Biochemist: The target is a bacteriocin immunity protein from Leuconostoc: MFKNNDQKFLMSFVSNHANLTDAEKNIISKTLNQLNDQHVSQYREMGLLTHSLQILSLNCKLSTDGLLLLKKLHQKDWFVGILYNLRFLR

The starting minibinder is: SDEDEEFEEIEDMFDELYEEADENGDDDEADEFFEILQDELGRPVDRKQVLIALKKIRDRYESRDKADSPVGRAAIRLLRAMIDWIEALLEEED

Predicted starting complex, target first:
């Protein structure tokens, strides 16, 4: 069982999407390796992943699977933001 | 507190919805659910208004033919957990 939601999410995505490019796989693998380190900010590492994928998208080098991952990362960021607002709004 | 535990469980259930979509090839159904969430929750600053919206979405999903799909079931579970969580937050406020 994984210790954090982001690591579980990424590993599941890679398992279910075999057509990621080598560049996309490399970026995802770097993020997964960083997430194994409990001294690393998960929020920061997921932000770096999103940024790296956005750069690939701007250069038209993102695969269909890479575009789907980027979309899911943005959707999750929005959803978690809603949960924080509901928890801490007055 | 119990509300913080429910927060984490809700985040996990959101991830599980995407896992169900990936495993079943139902990404379009998951995207539809997210679009409905965004449309109804658009400016989520009032817990009572969000609760009304979530109950509307839950009732919509429970009455659909897709309610029995893996993504549909995951969406209903997520909606019910969010409703229970917000009701608990409102009860804590008095």
């Amino acid at each position: 069982m994984f210790k954090n939601n982001d690591q579980k999410f990424l590993m599941s995505f890679v398992s279910n999407h075999a057509n990621l490019t080598d560049a996309e796989k490399n970026i995802i693998s770097k993020t997964l390796n960083q997430l194994n380190d409990q001294h690393v900010s998960q929020y920061r590492e997921m932000g770096l992943l999103t940024h790296s994928l956005q750069i690939l998208s701007l250069n038209c080098k993102l695969s269909t699977d890479g575009l789907l991952l980027l979309k899911k990362l943005h959707q999750k960021d929005w959803f978690v933001g809603i949960l924080y607002n509901l928890r801490f709004l007055r | 507190s119990d509300e913080d535990e429910e927060f984490e469980e809700i985040e996990d259930m959101f991830d599980e919805l995407y896992e169900e979509a990936d495993e079943n090839g139902d990404d379009d159904e998951a995207d539809e659910f997210f679009e409905i969430l965004q449309d109804e929750l658009g400016r989520p600053v009032d817990r009572k208004q969000v609760l009304i919206a979530l109950k509307k979405i839950r009732d919509r999903y429970e009455s659909r033919d897709k309610a029995d799909s893996p993504v549909g079931r995951a969406a209903i579970r997520l909606l019910r957990a969010m409703i229970d969580w917000i009701e608990a937050l409102l009860e804590e406020e008095d």

Where do they meet?

Structural biologist: The binder's four helices cover a hydrophobic stretch of the target, from Trp78 to Leu89, and reach a more polar area around its Lys8, Lys72 and Lys76. All the complexes are models, and the outcomes are predictions drawn from them rather than measurements.

Biochemist: Take p.Phe7Arg, p.Asp15Glu and p.Asp27Glu together. Binder Phe7 lies against target Leu83, Tyr84 and Arg87, while the aspartates pair with target Lys76 and Lys72.

Structural biologist: Predicted affinity increases, and this mutant becomes the parent. Arg7 hydrogen-bonds to target Tyr84, both salt bridges persist, and Glu15 reaches the backbone of target Asp6. Longer reach may help, but no substitution can be credited separately.

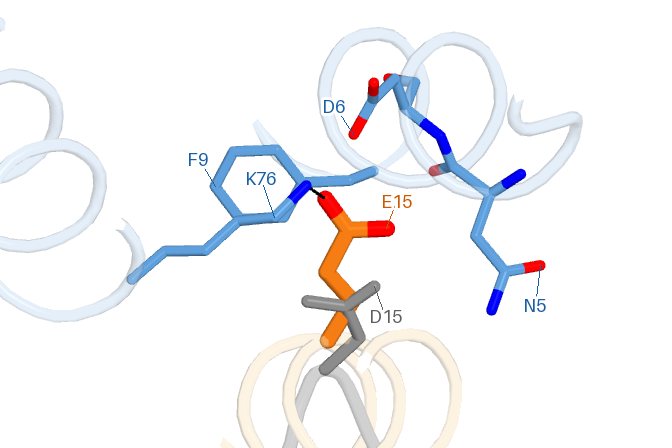
p.Asp15Glu near target Asp6 and Lys76, with the old side chain gray, the new one orange and target residues blue. Here and below, any dashes link polar atoms that lie close in one sampled model; only those that persist from model to model count as bonds in the text.

Biochemist: What about p.Glu16Asp with p.Tyr18Lys? Glu16 grazes target Asn5; Tyr18 rests on target Phe9, Lys72 and Gln75, hydrogen-bonding to the last.

Structural biologist: The pair ranks worse. Asp16 has no stable contact, and Lys18 keeps only target Lys72. Losing the ring's broad packing is a plausible cause.

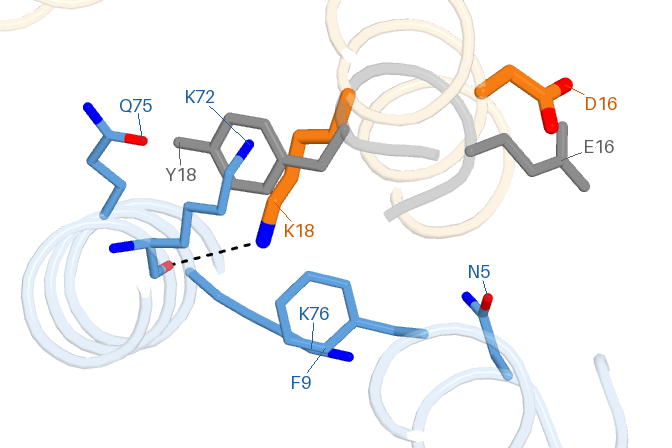
p.Tyr18Lys and p.Glu16Asp with target Asn5, Phe9, Lys72 and Gln75.

Biochemist: And p.Asp22Ile? The aspartate touches target Asn16 and His17 and pairs with Lys72.

Structural biologist: Predicted affinity decreases. Isoleucine adds packing on target Phe9 and Phe13, but its salt bridge goes, as does binder Glu19's with target Lys8. In this parent, the trade apparently doesn't pay.

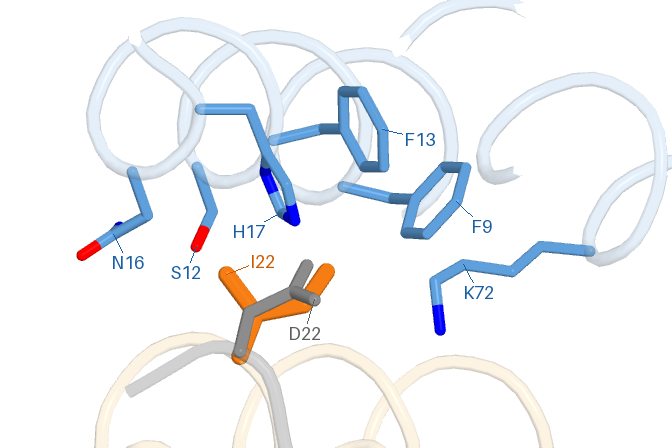
p.Asp22Ile among target Phe9, Phe13, Asn16, His17 and Lys72.

Biochemist: Binder Glu11 sits against target Val80. What does p.Glu11Asp do?

Structural biologist: It ranks far worse. Aspartate only brushes target Phe79, Val80 and Leu83. The shorter chain probably sacrifices packing and holds its charge nearer that hydrophobic surface.

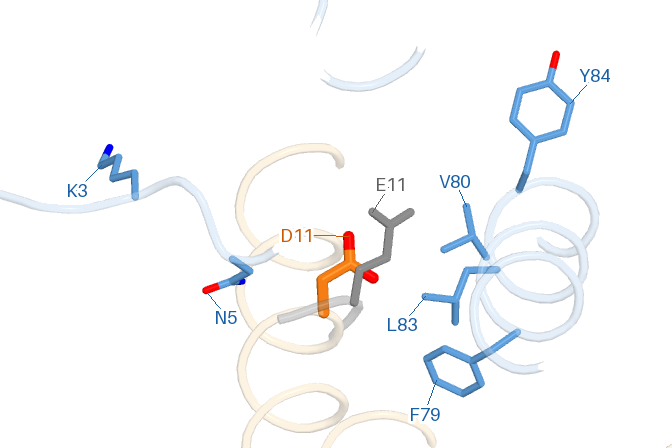
p.Glu11Asp beside target Phe79, Val80 and Leu83.

Biochemist: Then p.Glu11Leu with p.Arg47Ile? Glu11 has that Val80 contact, and Arg47 hydrogen-bonds to the target backbone at Leu86, Arg87 and Leu89.

Structural biologist: This mutant ranks worse. Leu11 meets target Phe79 and Leu83 instead, and Ile47 lies against target Leu86, Leu89 and Arg90. Isoleucine cannot supply arginine's side-chain hydrogen bonds, though either substitution could be responsible.

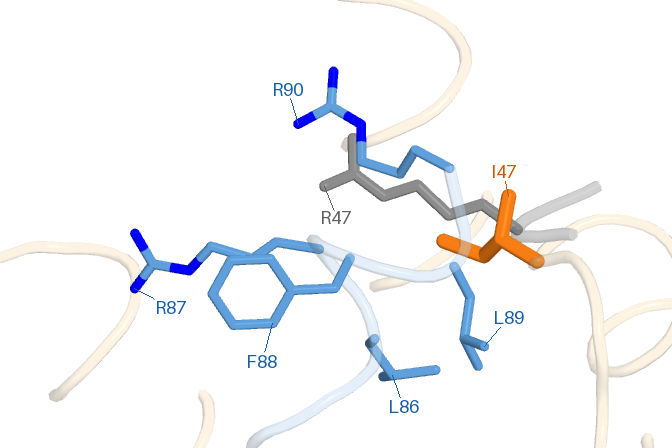
p.Arg47Ile beside target Leu86, Arg87, Leu89 and Arg90.

Biochemist: How about p.Glu19Ile? The glutamate forms a salt bridge with target Lys8 and hydrogen-bonds to the backbone of target Phe9, packing against both.

Structural biologist: It ranks better and becomes the parent. Ile19 nestles against target Lys8, Phe9 and Ser12. A nonpolar group may suit the aromatic ring and lysine's carbon chain better than a charge does.

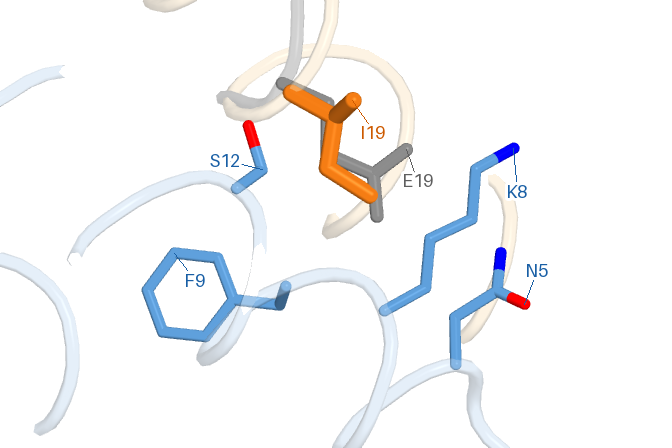
p.Glu19Ile with target Lys8, Phe9 and Ser12.

Biochemist: Consider p.Glu16Tyr with p.Asp31Pro. Glu16 now bonds to target Asn5 and Lys8, and Asp31 pairs with target Lys71.

Structural biologist: Predicted affinity decreases sharply. Tyr16 finds no lasting partner, and Pro31 makes a backbone hydrogen bond to target Gln75. Both salt bridges disappear, and proline may also strain the binder's second helix.

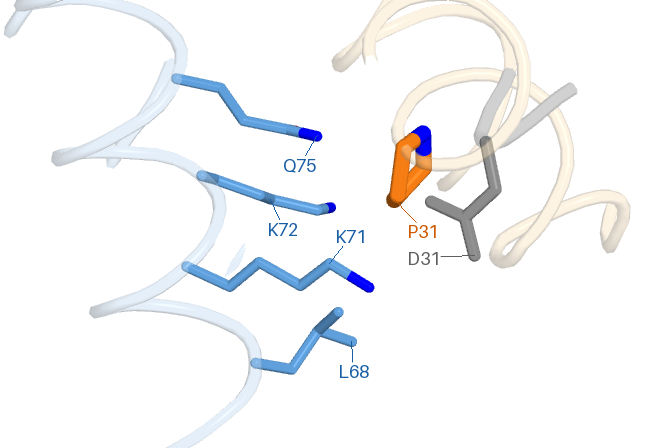
p.Asp31Pro near target Lys71 and Gln75.

Biochemist: What of p.Asp22Ile with p.Trp85Tyr? Asp22 contacts target Asn16 and Lys72; Trp85 spans target Leu83, Leu86 and Arg87.

Structural biologist: Predicted affinity increases, so both carry forward. Ile22 covers target Ser12, Phe13 and Asn16, Tyr85 keeps only target Leu86, and binder Asp31 picks up target Lys72. Since Ile22 alone ranked worse earlier, the difference may lie in Tyr85 or the neighboring Ile19.

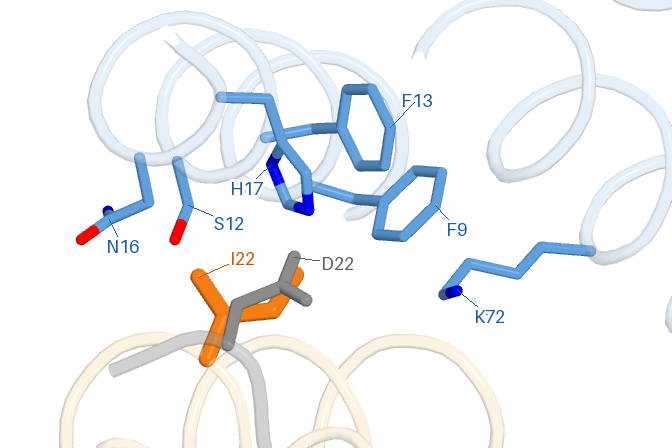
p.Asp22Ile with target Ser12, Phe13, Asn16 and Lys72.

Biochemist: And p.Glu11Ile, where the glutamate still touches target Val80?

Structural biologist: That ranks worse, although isoleucine contacts both Val80 and Leu83 on the target. No replacement here has matched glutamate, suggesting that its length and polar tip both matter; the contacts alone don't explain it.

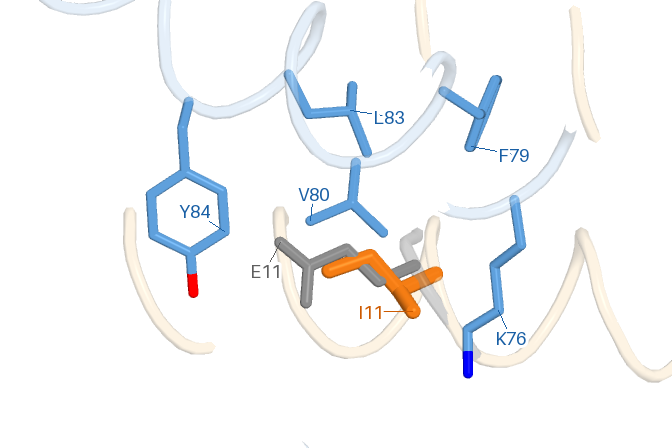
p.Glu11Ile beside target Val80 and Leu83.

Biochemist: Take p.Phe14Tyr with p.Glu16Lys. Phe14 fits against target Gln75, Lys76 and Phe79, and Glu16 hydrogen-bonds to target Asn5.

Structural biologist: There is a large decrease in predicted affinity. Tyr14 bonds to the backbone of target Lys76 but loses Gln75, and Lys16 hardly reaches target Asn5. The hydroxyl may fit poorly, or the positive charge may be unwelcome near target Lys8.

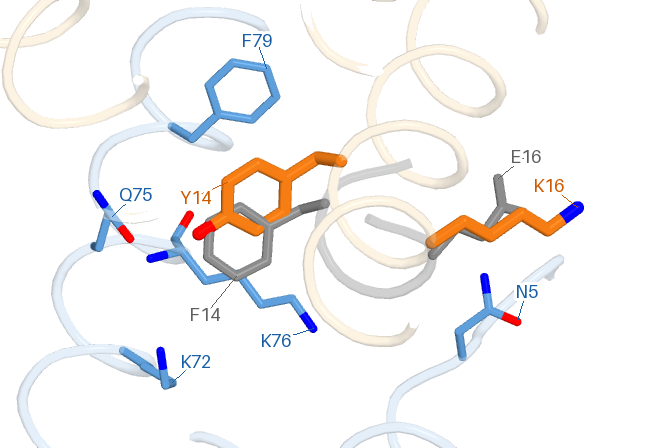
p.Phe14Tyr and p.Glu16Lys with target Asn5, Gln75, Lys76 and Phe79.

Biochemist: How do p.Phe34Pro and p.Pro44Ala fare? Phe34 touches target Gln75, and Pro44 touches target Ile82 and Leu89.

Structural biologist: The ranking is about the same, so the parent stays. Pro34 still meets target Gln75, while Ala44 loses steady contact. Neither original side chain seems essential.

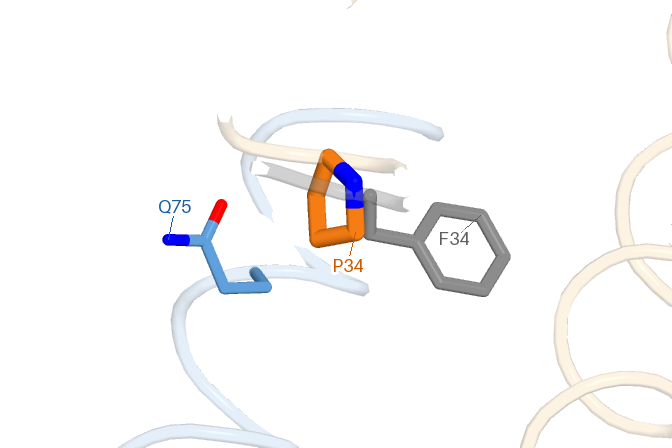
p.Phe34Pro beside target Gln75.

Biochemist: What about p.Ile10Glu with p.Arg47Leu? Ile10 lies on target Phe79 and Leu83; Arg47 bonds to the target backbone at Leu86, Arg87 and Arg90.

Structural biologist: Together they rank far worse. Glu10 keeps only target Leu83, and Leu47 rests on target Leu86 and Leu89 without those bonds. Both the lost bonds and a charge on the hydrophobic patch could contribute.

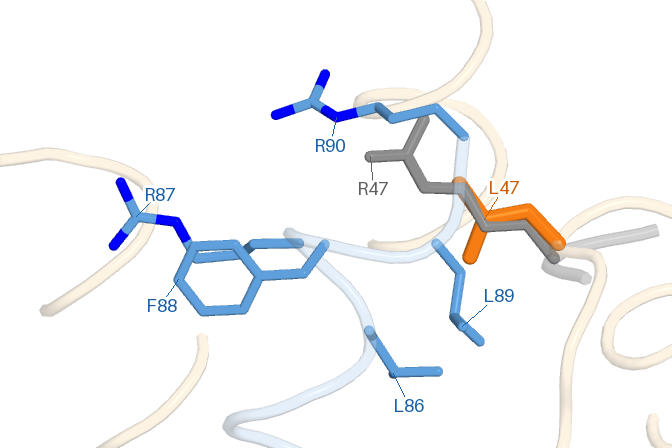
p.Arg47Leu beside target Leu86, Arg87, Leu89 and Arg90.

Biochemist: Binder Arg7 touches target Leu83 and sits near the like charge of target Arg87. What does p.Arg7Glu do?

Structural biologist: It ranks far worse, and the binder can't be placed reliably. Charge pairing alone would suggest the opposite. Perhaps arginine's long chain matters, or the already acidic first helix tolerates another acid poorly.

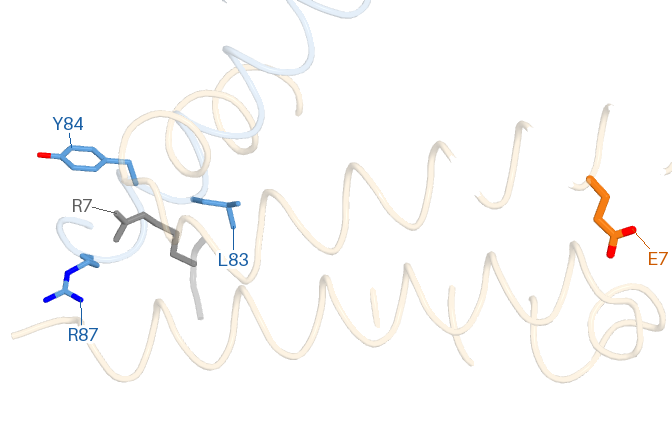
p.Arg7Glu laid onto the parent's pose, near target Leu83, Tyr84 and Arg87.

Biochemist: And p.Asp94Gln, at the binder's C-terminus, which has no stable target contact?

Structural biologist: Predicted affinity is essentially unchanged, and the parent is kept. Glutamine also stays clear of the target, which probably explains it.

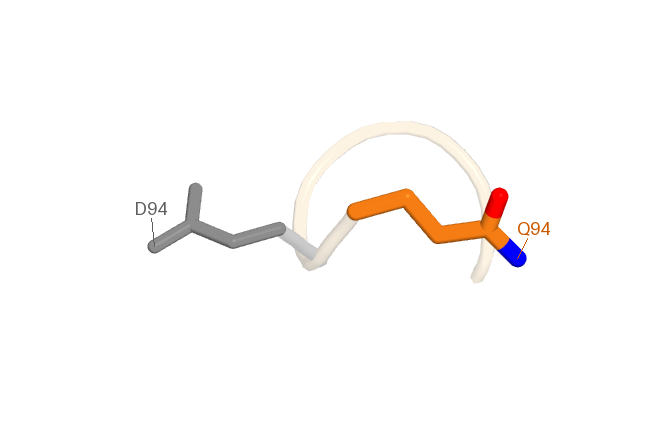
p.Asp94Gln, with no target residue close enough to draw.

Biochemist: What happens with p.Glu27Tyr? The glutamate hydrogen-bonds to target His17 and pairs with target Lys72.

Structural biologist: Predicted affinity decreases greatly, and the binding mode becomes uncertain. A bulky, neutral ring cannot form that salt bridge, so the acid is probably an anchor.

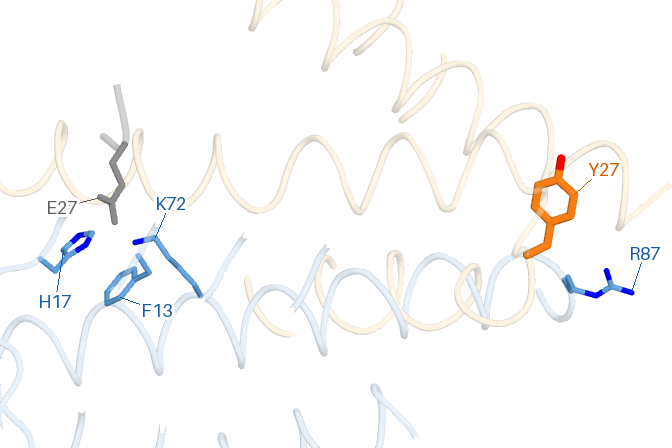
p.Glu27Tyr laid onto the parent's pose, near target His17 and Lys72.

Biochemist: Consider p.Glu3Gln with p.Glu35Gln. Glu3 pairs with target Arg87, and Glu35 skims target Gln75.

Structural biologist: The mutant ranks level with the parent and isn't kept. Both glutamines make only glancing contact, so the salt bridge to target Arg87 looks dispensable.

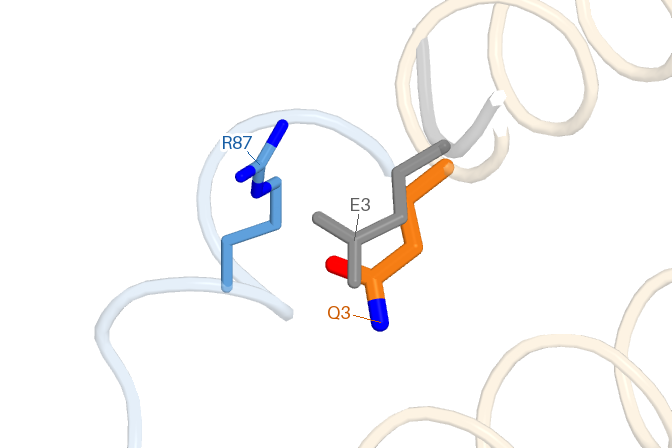
p.Glu3Gln beside target Arg87.

Biochemist: And p.Arg7Glu with p.Glu23Asp and p.Glu93Gln? Arg7 rests on target Leu83, Glu23 grazes target Ser12, and Glu93 has no regular partner.

Structural biologist: They rank far worse, with no trustworthy pose. Glu7 did the same alone, so it is probably sufficient to explain this.

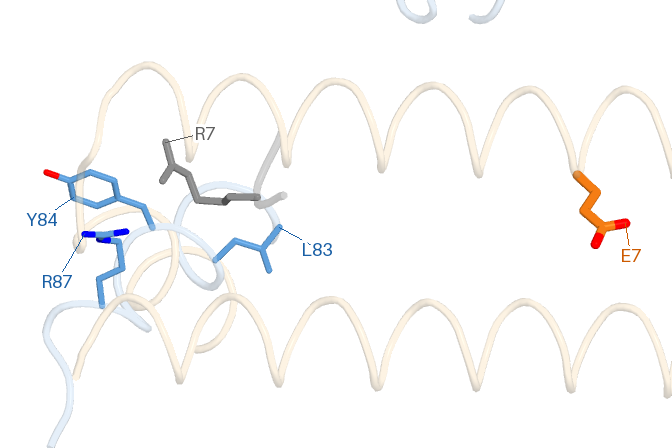
p.Arg7Glu laid onto the parent's pose, beside target Leu83, Tyr84 and Arg87.

Biochemist: How about p.Phe14Arg with p.Leu78Phe? Both original residues contact target Phe79, and Phe14 also meets target Gln75 and Lys76.

Structural biologist: Predicted affinity decreases steeply, and the binder shifts. Arg14 ends up at target His74, while Phe78 touches target Trp78 and Phe79. Added charge or bulk may disrupt the fit around Phe79.

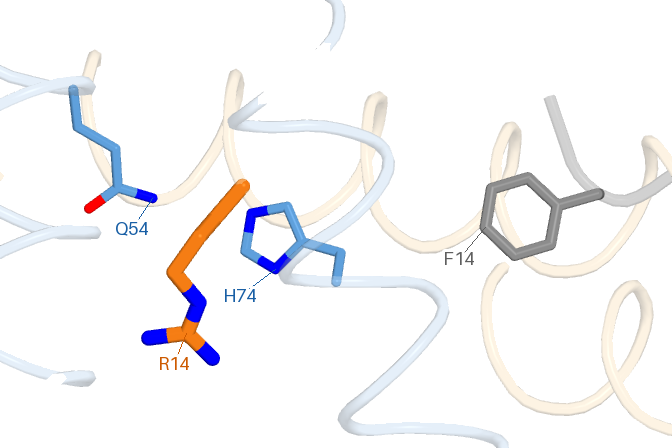
p.Phe14Arg near target Gln54 and His74, with the old binder laid onto the new pose.

Biochemist: What of p.Glu3His, p.Glu16Asp and p.Asp46Glu? The original residues contact target Arg87, Asn5 and Arg90, respectively.

Structural biologist: The ranking hardly moves, and the parent remains. His3 loses contact, Asp16 still hydrogen-bonds to target Asn5, and Glu46 brushes target Leu89 and Arg90. Tolerance of Asp16 points to Lys18 as the earlier liability, though the parent differed.

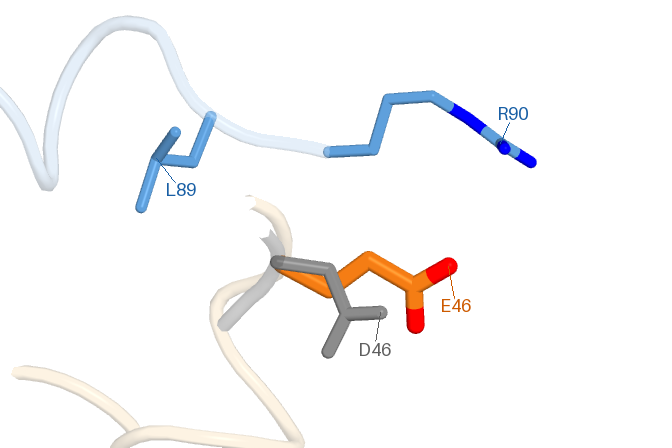
p.Asp46Glu near target Leu89 and Arg90.

Biochemist: Which design is best overall?

Structural biologist: The one carrying p.Phe7Arg, p.Asp15Glu, p.Glu19Ile, p.Asp22Ile, p.Asp27Glu and p.Trp85Tyr. It ranks far better than the start, with a confidently predicted interface: SDEDEEREEIEDMFEELYIEAIENGDEDEADEFFEILQDELGRPVDRKQVLIALKKIRDRYESRDKADSPVGRAAIRLLRAMIDYIEALLEEED

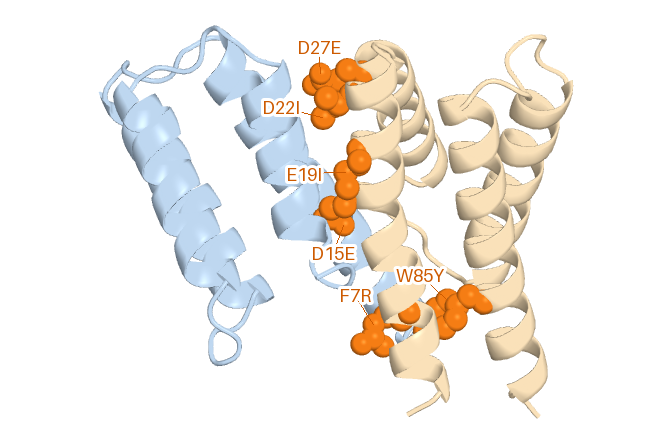
The final complex, with the target pale blue, the binder pale orange and side chains differing from the start as orange spheres.

Biochemist: So what does this target want?

Structural biologist: The predictions favor a hydrophobic center, with binder Ile10, Phe14, Leu78 and Met82 around target Phe79, and Tyr85 on target Leu86. Binder Tyr18 and Ile19 cover target Phe9, with Ile22 on target Phe13 suiting only the later setting. Around these, they favor acids at binder positions 15, 27 and 31 facing target Lys76 and Lys72, glutamate at 11, and arginine at 7 and 47, the latter bonding to the target's backbone. Binder positions 3, 34, 35, 44, 46 and 94 look tolerant.

They disfavor glutamate at binder position 7, tyrosine at 27, and aspartate or isoleucine at 11. Combined substitutions also warn, less certainly, against charge at 10 or 14, lysine at 18, tyrosine or lysine at 16, proline at 31 and aliphatic replacements for Arg47.